The target is an esterase from Alphaproteobacteria, possibly a single domain of it, with the sequence: MLDLIGSILPRRQSSDWASAVEAIRAGAAFLAQGASYSYLRARSLMAGPRLFQDEGFGFALKICKWEGFAVAAQDLILMIEAEVRPHLPADPKARAAGLAELYRTVLAAEELPEHRKERGWDDVIEEFDRRLEVYMDKPPLKPDAISIATALRLLDHAPIDSAVREADKMMVVNNVAFRFIDYQSTLRKRIDLVAFARQLSDRMVAVS

The starting binder is a nanobody (VHH) of 112 residues: EVQLVESGGGLVQAGGSLRLSCVASGITDLTGFIAWYRQPPGNERDWVATIYKEYSYYADSVKGRFTVSRDNAKNTLYLQMNSLEPEDTATYYCWDIFRDIWGQGTLVTVSS

A model of the two together, with the target as the first chain:
């Protein structure tokens, strides 16, 4: 007889902390790389494949992808929190502290890229602390509002003229929002969000 | 309409210095992506340096000897080349990667 409880729970879905951290890291990398490539390809049709192989362009693209990754990780964490907030402590300071710890854990799962070797991620960590202070004291945002931060980071670092980037702003914001919304179903398949929310809640309570 | 013009090349003794300029016209923002490449006689173009926003990145062969910088008021990118070696002999180009626009090049000859 097939196990009906097993068939209700996705077979590859993970509830352990390390697997959830890895899913967030991988998702942030996937979203940042996909959005970066999509935008730059749209602006460089003929030079797309050859341009992406060039060492000089490769340097700039790596910076754009890594800066996008750092903020995409923030936005994924906020997207998870928004979905599971009913399972988390009511105290916004406890939630902020726990999400800040989760973010640092996700960043630590990657070796620092070359352009960050001396500075690390301290500035981006401090930016997230400020976002958490504001965001945790307000109703949850939807993915399209959350993902604006990733879009703006990618635009700020895209290796194209600033006037072109400004003209493209809405297109990039909308494309990134679509990618985050589309990824939400993948994230739910990879992470048992309710089980993860309980682990996250336990950590938030332990530090208070 | 967008144009890049390199200058500052010439003959220099080994151990000497040169500063190359790349003047951009039609570009409203040089904080984008601009690179220096060089083509040694009879060889392919090699990457030298890239400036992107406030970041500078260098090929291993020139690291510590060359410095790229930008003067936005003059729409000009510079390549300061110190401790020149005969192997640095090449035509030097600047490249606006997004627009796929190259300058005409400026010849640097380093004599031993």
């Amino acid at each position: 007889m097939l196990d009906l409880i097993g068939s209700i729970l996705p077979r590859r879905q993970s509830s352990d902390w390390a697997s959830a951290v890895e899913a967030i890291r991988a998702g942030a990398a996937f979203l940042a790389q996909g959005a970066s490539y999509s935008y730059l390809r749209a602006r460089s049709l003929m030079a797309g494949p050859r341009l992406f192989q060039d060492e000089g362009f490769g340097f700039a693209l790596k910076i754009c992808k890594w800066e996008g990754f750092a903020v995409a990780a923030q936005d994924l964490i906020l997207m998870i929190e928004a979905e599971v907030r009913p399972h988390l402590p009511a105290d916004p300071k406890a939630r902020a502290a726990g999400l800040a710890e989760l973010y640092r854990t996700v960043l630590a799962a990657e070796e620092l890229p070359e352009h960050r070797k001396e500075r690390g991620w301290d500035d981006v960590i401090e930016e997230f602390d400020r976002r958490l202070e504001v965001y945790m004291d307000k109703p949850p945002l939807k993915p399209d509002a959350i993902s604006i931060a990733t879009a703006l980071r990618l635009l700020d670092h895209a290796p194209i003229d600033s006037a072109v980037r400004e003209a493209d702003k809405m297109m990039v914001v909308n494309n990134v929002a679509f990618r985050f919304i589309d990824y939400q179903s993948t994230l739910r398949k990879r992470i048992d969000l309710v089980a993860f929310a309980r682990q996250l809640s336990d950590r938030m309570v332990a530090v208070s | 309409e967008v144009q890049l013009v390199e200058s500052g090349g010439g003959l220099v003794q080994a151990g000497g210095s040169l500063r190359l300029s790349c003047v951009a016209s039609g570009i409203t923002d040089l904080t984008g992506f601009i690179a220096w490449y060089r083509q040694p006689p009879g060889n392919e173009r090699d990457w030298v340096a890239t400036i992107y926003k406030e970041y500078s990145y260098y090929a291993d062969s020139v690291k510590g000897r060359f410095t790229v910088s930008r003067d936005n008021a003059k729409n000009t990118l510079y390549l300061q080349m110190n401790s020149l070696e005969p192997e640095d002999t090449a035509t030097y180009y600047c490249w606006d990667i997004f627009r796929d626009i190259w300058g005409q090049g400026t010849l640097v000859t380093v004599s031993s």

The site comprises helical and loop residues in three regions of the target: L40 to I63, E114 to R119, and D156 to R165. Numbering is sequential along each chain and follows no antibody scheme. All structures and effects on binding are computed, not measured. Each variant is built on, and compared with, the best design so far, called the incumbent.

Owing to K53→S in CDR2 and R99→K in CDR3, the complex is predicted to weaken. The first mutation removes a positive charge, while the second keeps one on a different group. Neither the starting design nor the variant settles into a reliable pose, so contacts cannot explain the loss.

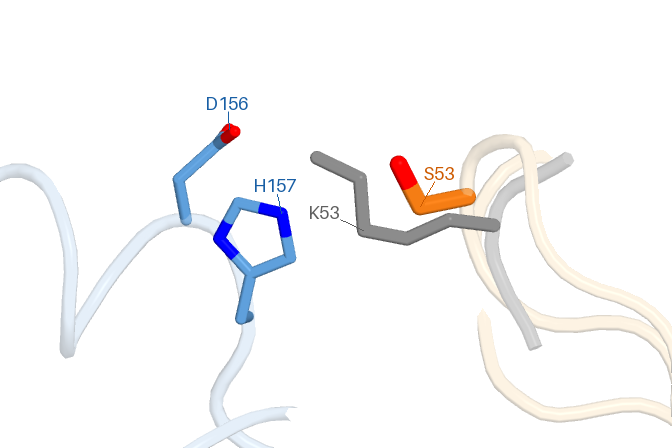
K53→S near target D156 and H157, with the old side chain gray, the new one orange and target residues blue. These views use one predicted model apiece and draw its polar contacts as dashes; the text follows the consensus of the predictions, so the two can differ.

If D29→K in CDR1 and I97→N in CDR3 are applied, binding is expected to go down. One reverses a charge and the other makes a hydrophobic side chain polar. The binder's placement remains uncertain, and neither can be singled out.

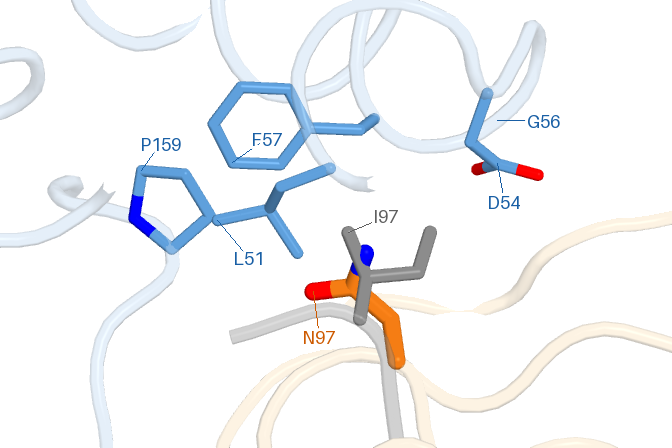
I97→N with target L51, D54, F57 and P159.

Next to the incumbent, the variant with Y55→H in CDR2 and I97→V is predicted to bind worse. Both side chains become smaller, but there is again no dependable model in which to trace the effect.

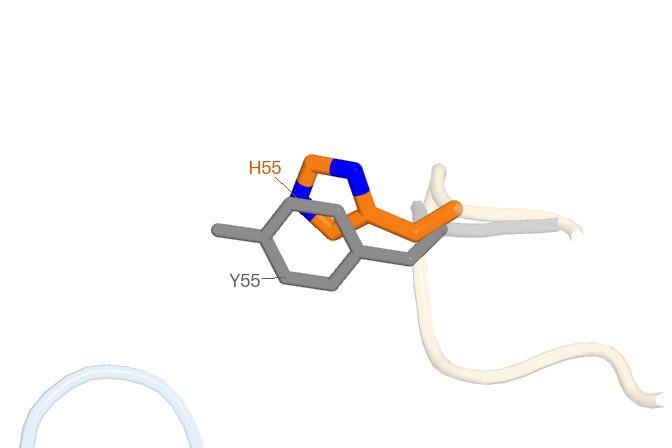
Y55→H, with the old binder laid onto the new pose and no target residue near enough to draw.

Consider D29→A with I97→V, which tends to worsen predicted binding. Removing the acid and trimming the isoleucine leaves the pose unresolved, and the starting design remains the incumbent.

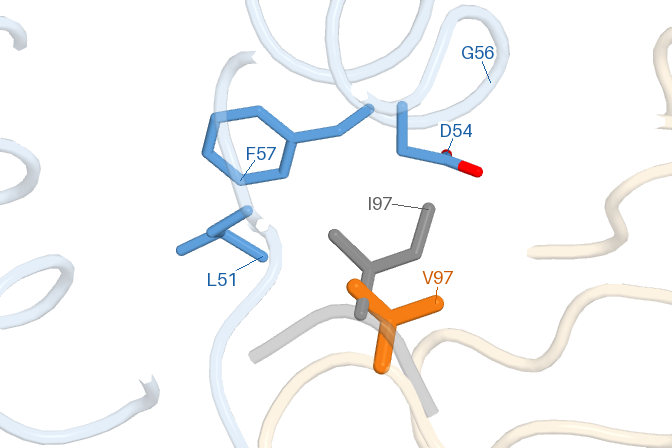
I97→V with target L51, D54, G56 and F57.

Once F33→Y in CDR1 and Y57→K in CDR2 are made, the binder is predicted to grip the target far more tightly, and a well-defined pose emerges. Binder Y33 lies against target G56 and F57 and hydrogen-bonds to target D54 and the F57 backbone. Binder K57 rests on target F59 and forms a salt bridge with target E114. Each pairs a nonpolar body with a polar tip, which plausibly suits a hydrophobic surface bordered by acids. Their contributions cannot be separated, and both are carried forward.

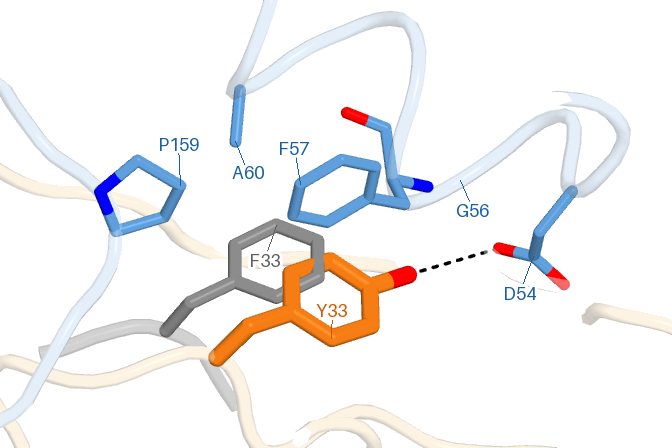
F33→Y with target D54, G56, F57, A60 and P159.

The pair T28→I in CDR1 and Y55→V registers as probably neutral for predicted affinity. Binder T28 only grazes target S162 and A163, and isoleucine finds no lasting partner. Valine at 55 gives up target I63 but still meets F59 and H115, suggesting that the full ring is not essential. The incumbent stays.

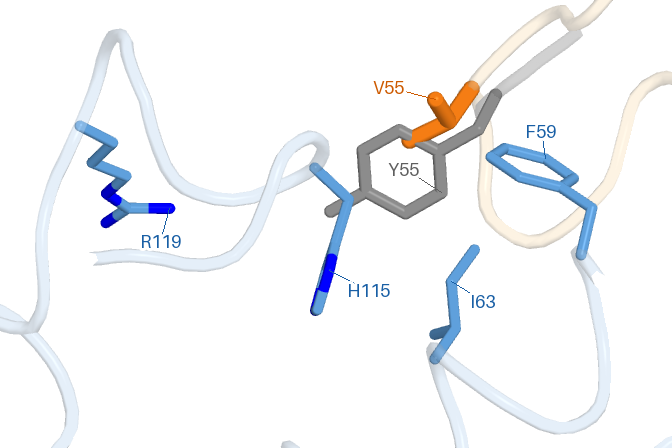
Y55→V with target F59, I63, H115 and R119.

Owing to Y33→I and the CDR3 mutation D100→V, the modelled complex weakens greatly. Isoleucine still covers target G56 and F57 and reaches A60 and P159, but cannot make the tyrosine's hydrogen bonds. Valine trades a salt bridge with target R50 for contact with A47, and binder I97 leaves target L51. Added nonpolar contact apparently fails to repay the polar losses.

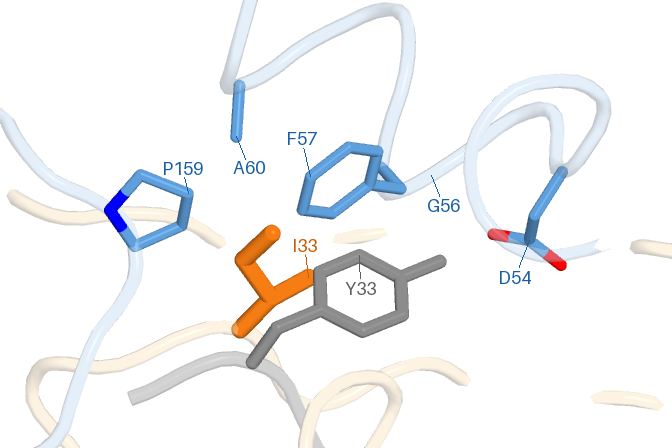
Y33→I with target D54, G56, F57, A60 and P159.

If T31→I in CDR1 and F98→I in CDR3 are applied, predicted binding drops sharply. In the incumbent, T31 hydrogen-bonds to target R165 and the S162 backbone, while F98 nestles among target L40, R43, S44, L51, F57 and I160. Isoleucine offers neither a hydroxyl nor a broad ring. The variant can no longer be placed reliably, and either loss could be responsible.

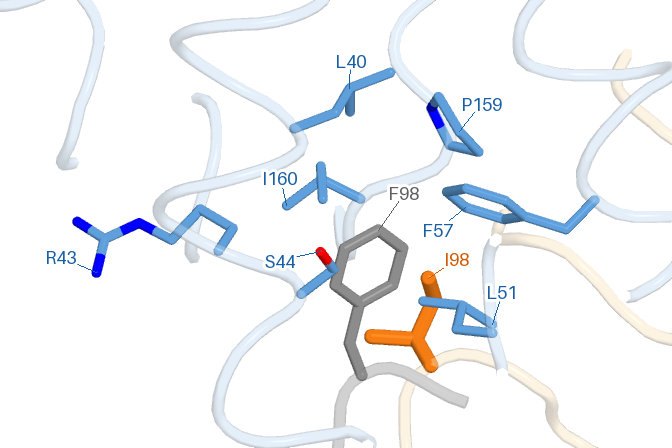
F98→I with target L40, R43, S44, L51, F57 and I160.

Next to the incumbent, the Y55→L, I97→Y variant is expected to bind worse. Leucine keeps target F59 and H115 and loses I63, as valine does. Tyrosine at 97 retains target L51 and F57, drops D54, and adds S44 and a hydrogen bond to the P159 backbone. Meanwhile binder F98 loses target S44 and F57 and meets V164, so the new ring may be displacing its neighbour.

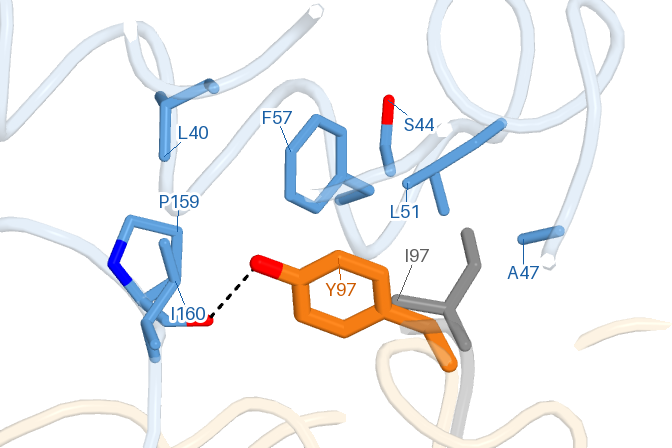
I97→Y with target S44, L51, F57 and P159.

Consider T31→N with Y33→R, which greatly worsens predicted binding. Asparagine, though polar, reproduces none of the threonine's hydrogen bonds and merely brushes target A158 to I160 and R165. Arginine bonds to the target G56 backbone but loses the tyrosine's contacts with D54 and F57. Polarity alone seems insufficient without the appropriate shape.

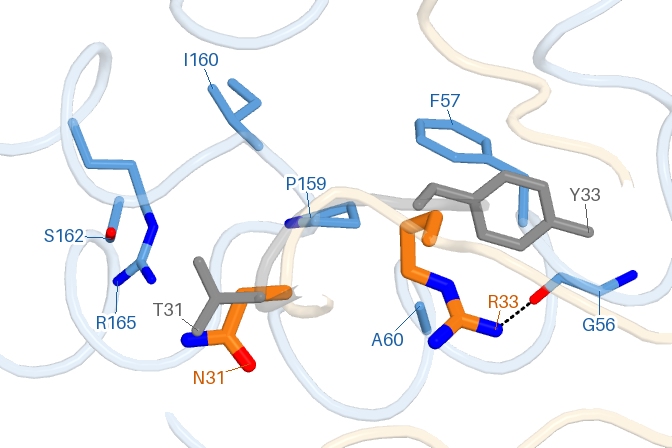
Y33→R and T31→N with target G56, F57, I160, S162 and R165.

Once Y33→R and F98→L are made, the binder is predicted to hold the target far more loosely. Here arginine turns toward target P159 and I160 and pairs with D161, abandoning the tyrosine's partners. Leucine retains only target L51 and F57 from the phenylalanine's pocket. The new salt bridge evidently does not offset the removal of both rings.

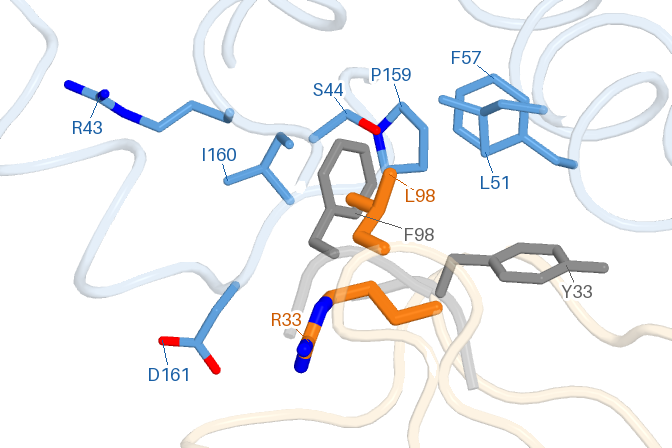
F98→L and Y33→R with target L51, F57, P159, I160 and D161.

With G32→W in CDR1 and R99→N, the predictions flag a large loss of affinity. Binder G32 makes a backbone hydrogen bond to target D161, and R99 forms a salt bridge with the same acid. Tryptophan spreads over target D156, I160 to S162 and R165 without that bond, and asparagine just skims target L45. Losing both links to D161 is a likely cause.

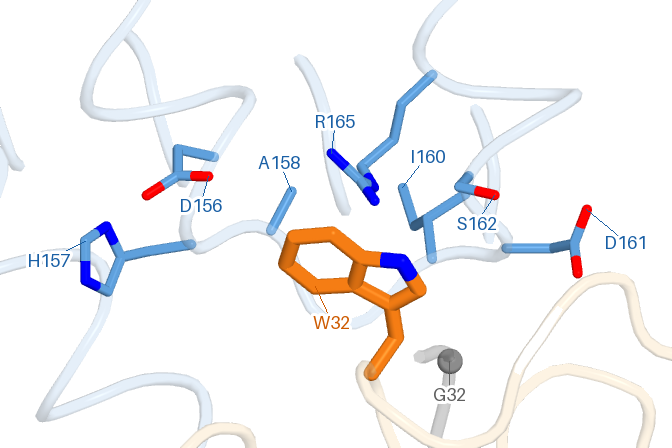
G32→W with target D156, I160, D161, S162 and R165.

Owing to T31→D and Y33→F, the complex is predicted to become much weaker. Aspartate forms a salt bridge with target R165 but loses the bond to the S162 backbone. Phenylalanine preserves ring contact with target G56 and F57 and adds A60, yet forfeits the hydrogen bonds to D54 and F57. This is consistent with the tyrosine hydroxyl mattering, although the change at 31 prevents a clean test.

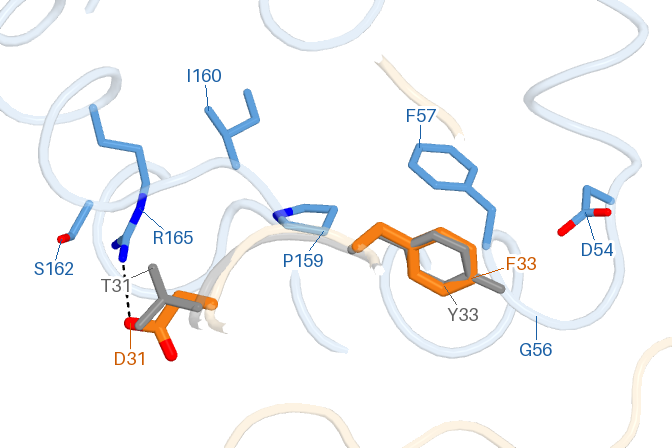
Y33→F and T31→D with target D54, G56, F57, S162 and R165.

If Y33→M and R99→Y are applied, computed binding falls steeply. Methionine lacks the ring and hydroxyl that engage target D54, G56 and F57, and tyrosine cannot form the salt bridge to target D161. No trustworthy pose survives, so the explanation rests on the old contacts alone.

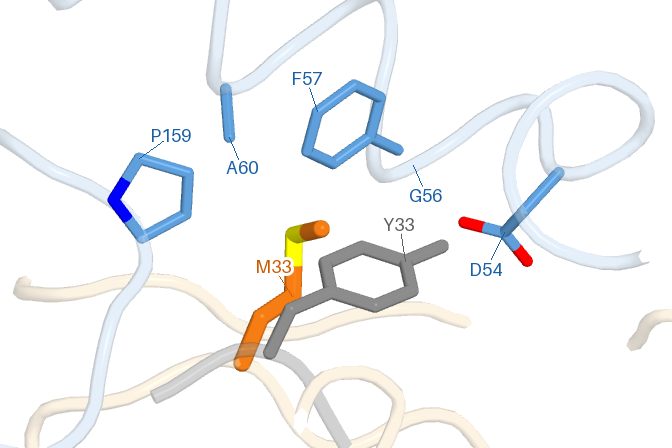
Y33→M with target D54, G56, F57, A60 and P159.

Next to the incumbent, the variant with I27→R in CDR1 and K53→S is predicted to bind about equally well. Arginine converts a glancing contact with target D161 into a salt bridge. Serine loses the lysine's hydrogen bond to the target D156 backbone and its contact with H157. Gain and loss may cancel, or both may be small, and neither mutation is adopted here.

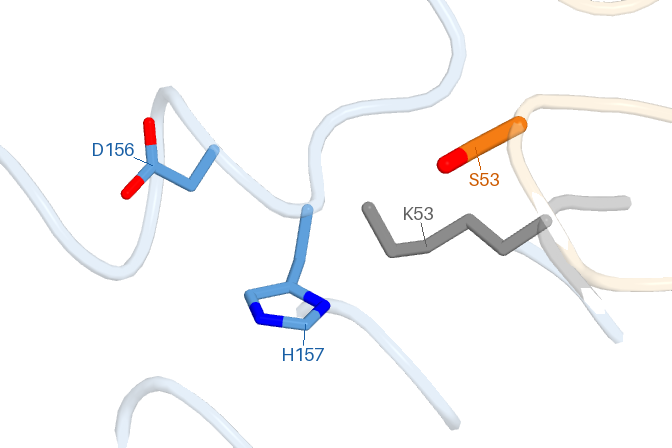
K53→S with target D156 and H157.

Consider G32→P with E54→T in CDR2, which makes predicted binding far worse. Proline, which has no backbone NH, touches target I160 but loses the hydrogen bond to D161. Threonine gives up the salt bridge between binder E54 and target R119 and finds no replacement. Binder F98 also slips off target S44 and F57, suggesting that the disturbance spreads beyond the mutated loops.

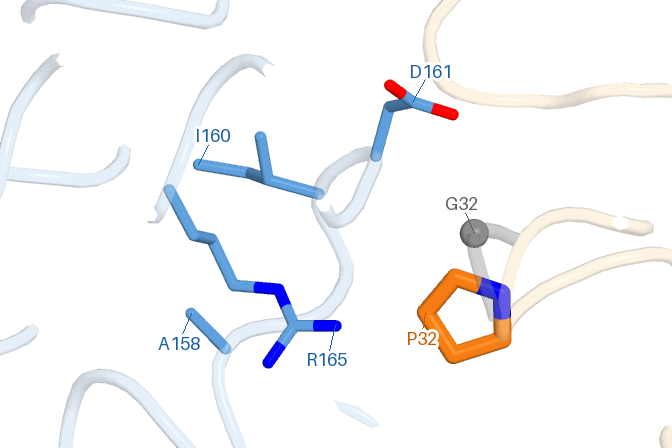
G32→P, with the old binder laid onto the new pose, beside target A158, I160, D161 and R165.

Once I27→R and K53→R are made, the binder is expected to grip more tightly. Binder R27 again pairs with target D161. Binder R53 keeps the lysine's contacts with the target D156 backbone and H157 and adds a salt bridge to D156, plausibly because its broad guanidinium group can serve both parts of that residue. Since I27→R with serine at 53 brings no gain, the comparison favors arginine over serine there, though it does not isolate arginine against lysine. Both mutations enter the incumbent.

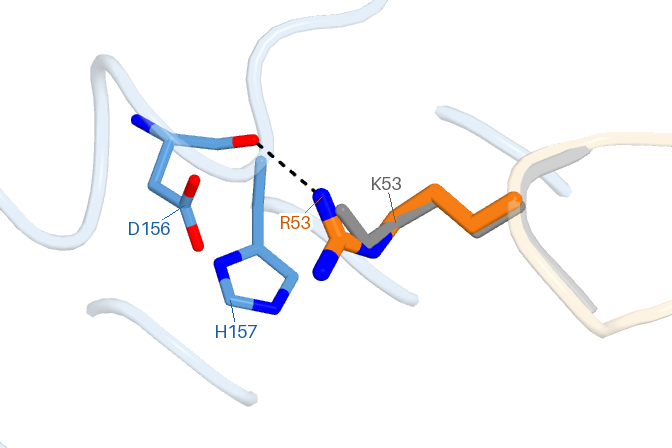
K53→R with target D156 and H157.

For Y52→H in CDR2 with D100→N, the predictions flag a gain in affinity. Histidine keeps the tyrosine's contacts with target A60, I63 and P159 and its hydrogen bond to the H157 backbone, losing the one to A158. Position 100, which in this incumbent rests on target M46, now scarcely reaches it. Elsewhere, binder T31 gains a bond to the target I160 backbone, Y33 recovers its bond to target D54, and K57 lies closer against target E114, while binder W95 and I97 leave target M46 and F98 leaves L40. A small reseating may underlie the gain, but the mutated residues' own contacts do not explain it. Both mutations are kept.

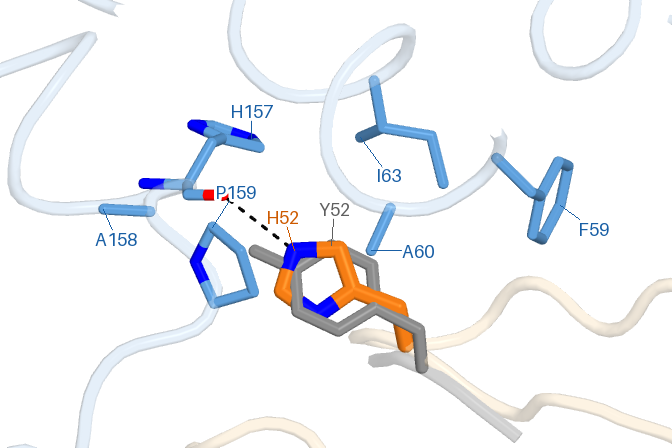
Y52→H with target A60, I63, H157, A158 and P159.

This last variant is the best overall. It carries I27→R, F33→Y, Y52→H, K53→R, Y57→K and D100→N, has a confidently modelled interface, and is predicted to bind far better than the starting design. Its sequence is: EVQLVESGGGLVQAGGSLRLSCVASGRTDLTGYIAWYRQPPGNERDWVATIHREYSKYADSVKGRFTVSRDNAKNTLYLQMNSLEPEDTATYYCWDIFRNIWGQGTLVTVSS

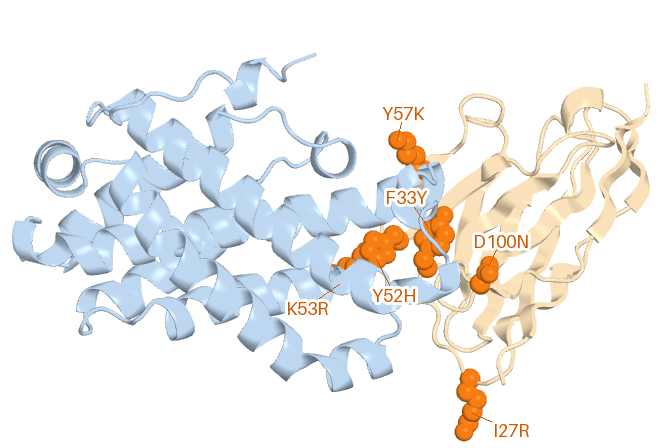
The final complex, with the target pale blue, the binder pale orange and side chains that differ from the start as orange spheres.

The predictions favor a binder that covers the hydrophobic surface around target L51, F57, F59 and I63 while satisfying the polar groups at its rim, although paired mutations make each preference an inference. At the centre they favor tyrosine at binder 33, for both ring contact and hydrogen bonding, and phenylalanine at 98 beside a compact hydrophobic residue at 97. Along the target loop from D156 to R165, they favor threonine at binder 31, glycine at 32 and histidine at 52, which all bond to it closely. Charges are best matched, with binder R53 facing target D156, R99 facing D161, K57 facing E114 and E54 facing R119. Binder 28 and 55 appear more tolerant, and the salt bridge from R27 is not evident in the final model.

The predictions disfavor variants that replace Y33 or F98, put tryptophan or proline at 32, or crowd F98 with a ring at 97. They also disfavor giving up the hydrogen bonds of T31 or the links to target D161, even in exchange for more nonpolar contact or a new salt bridge.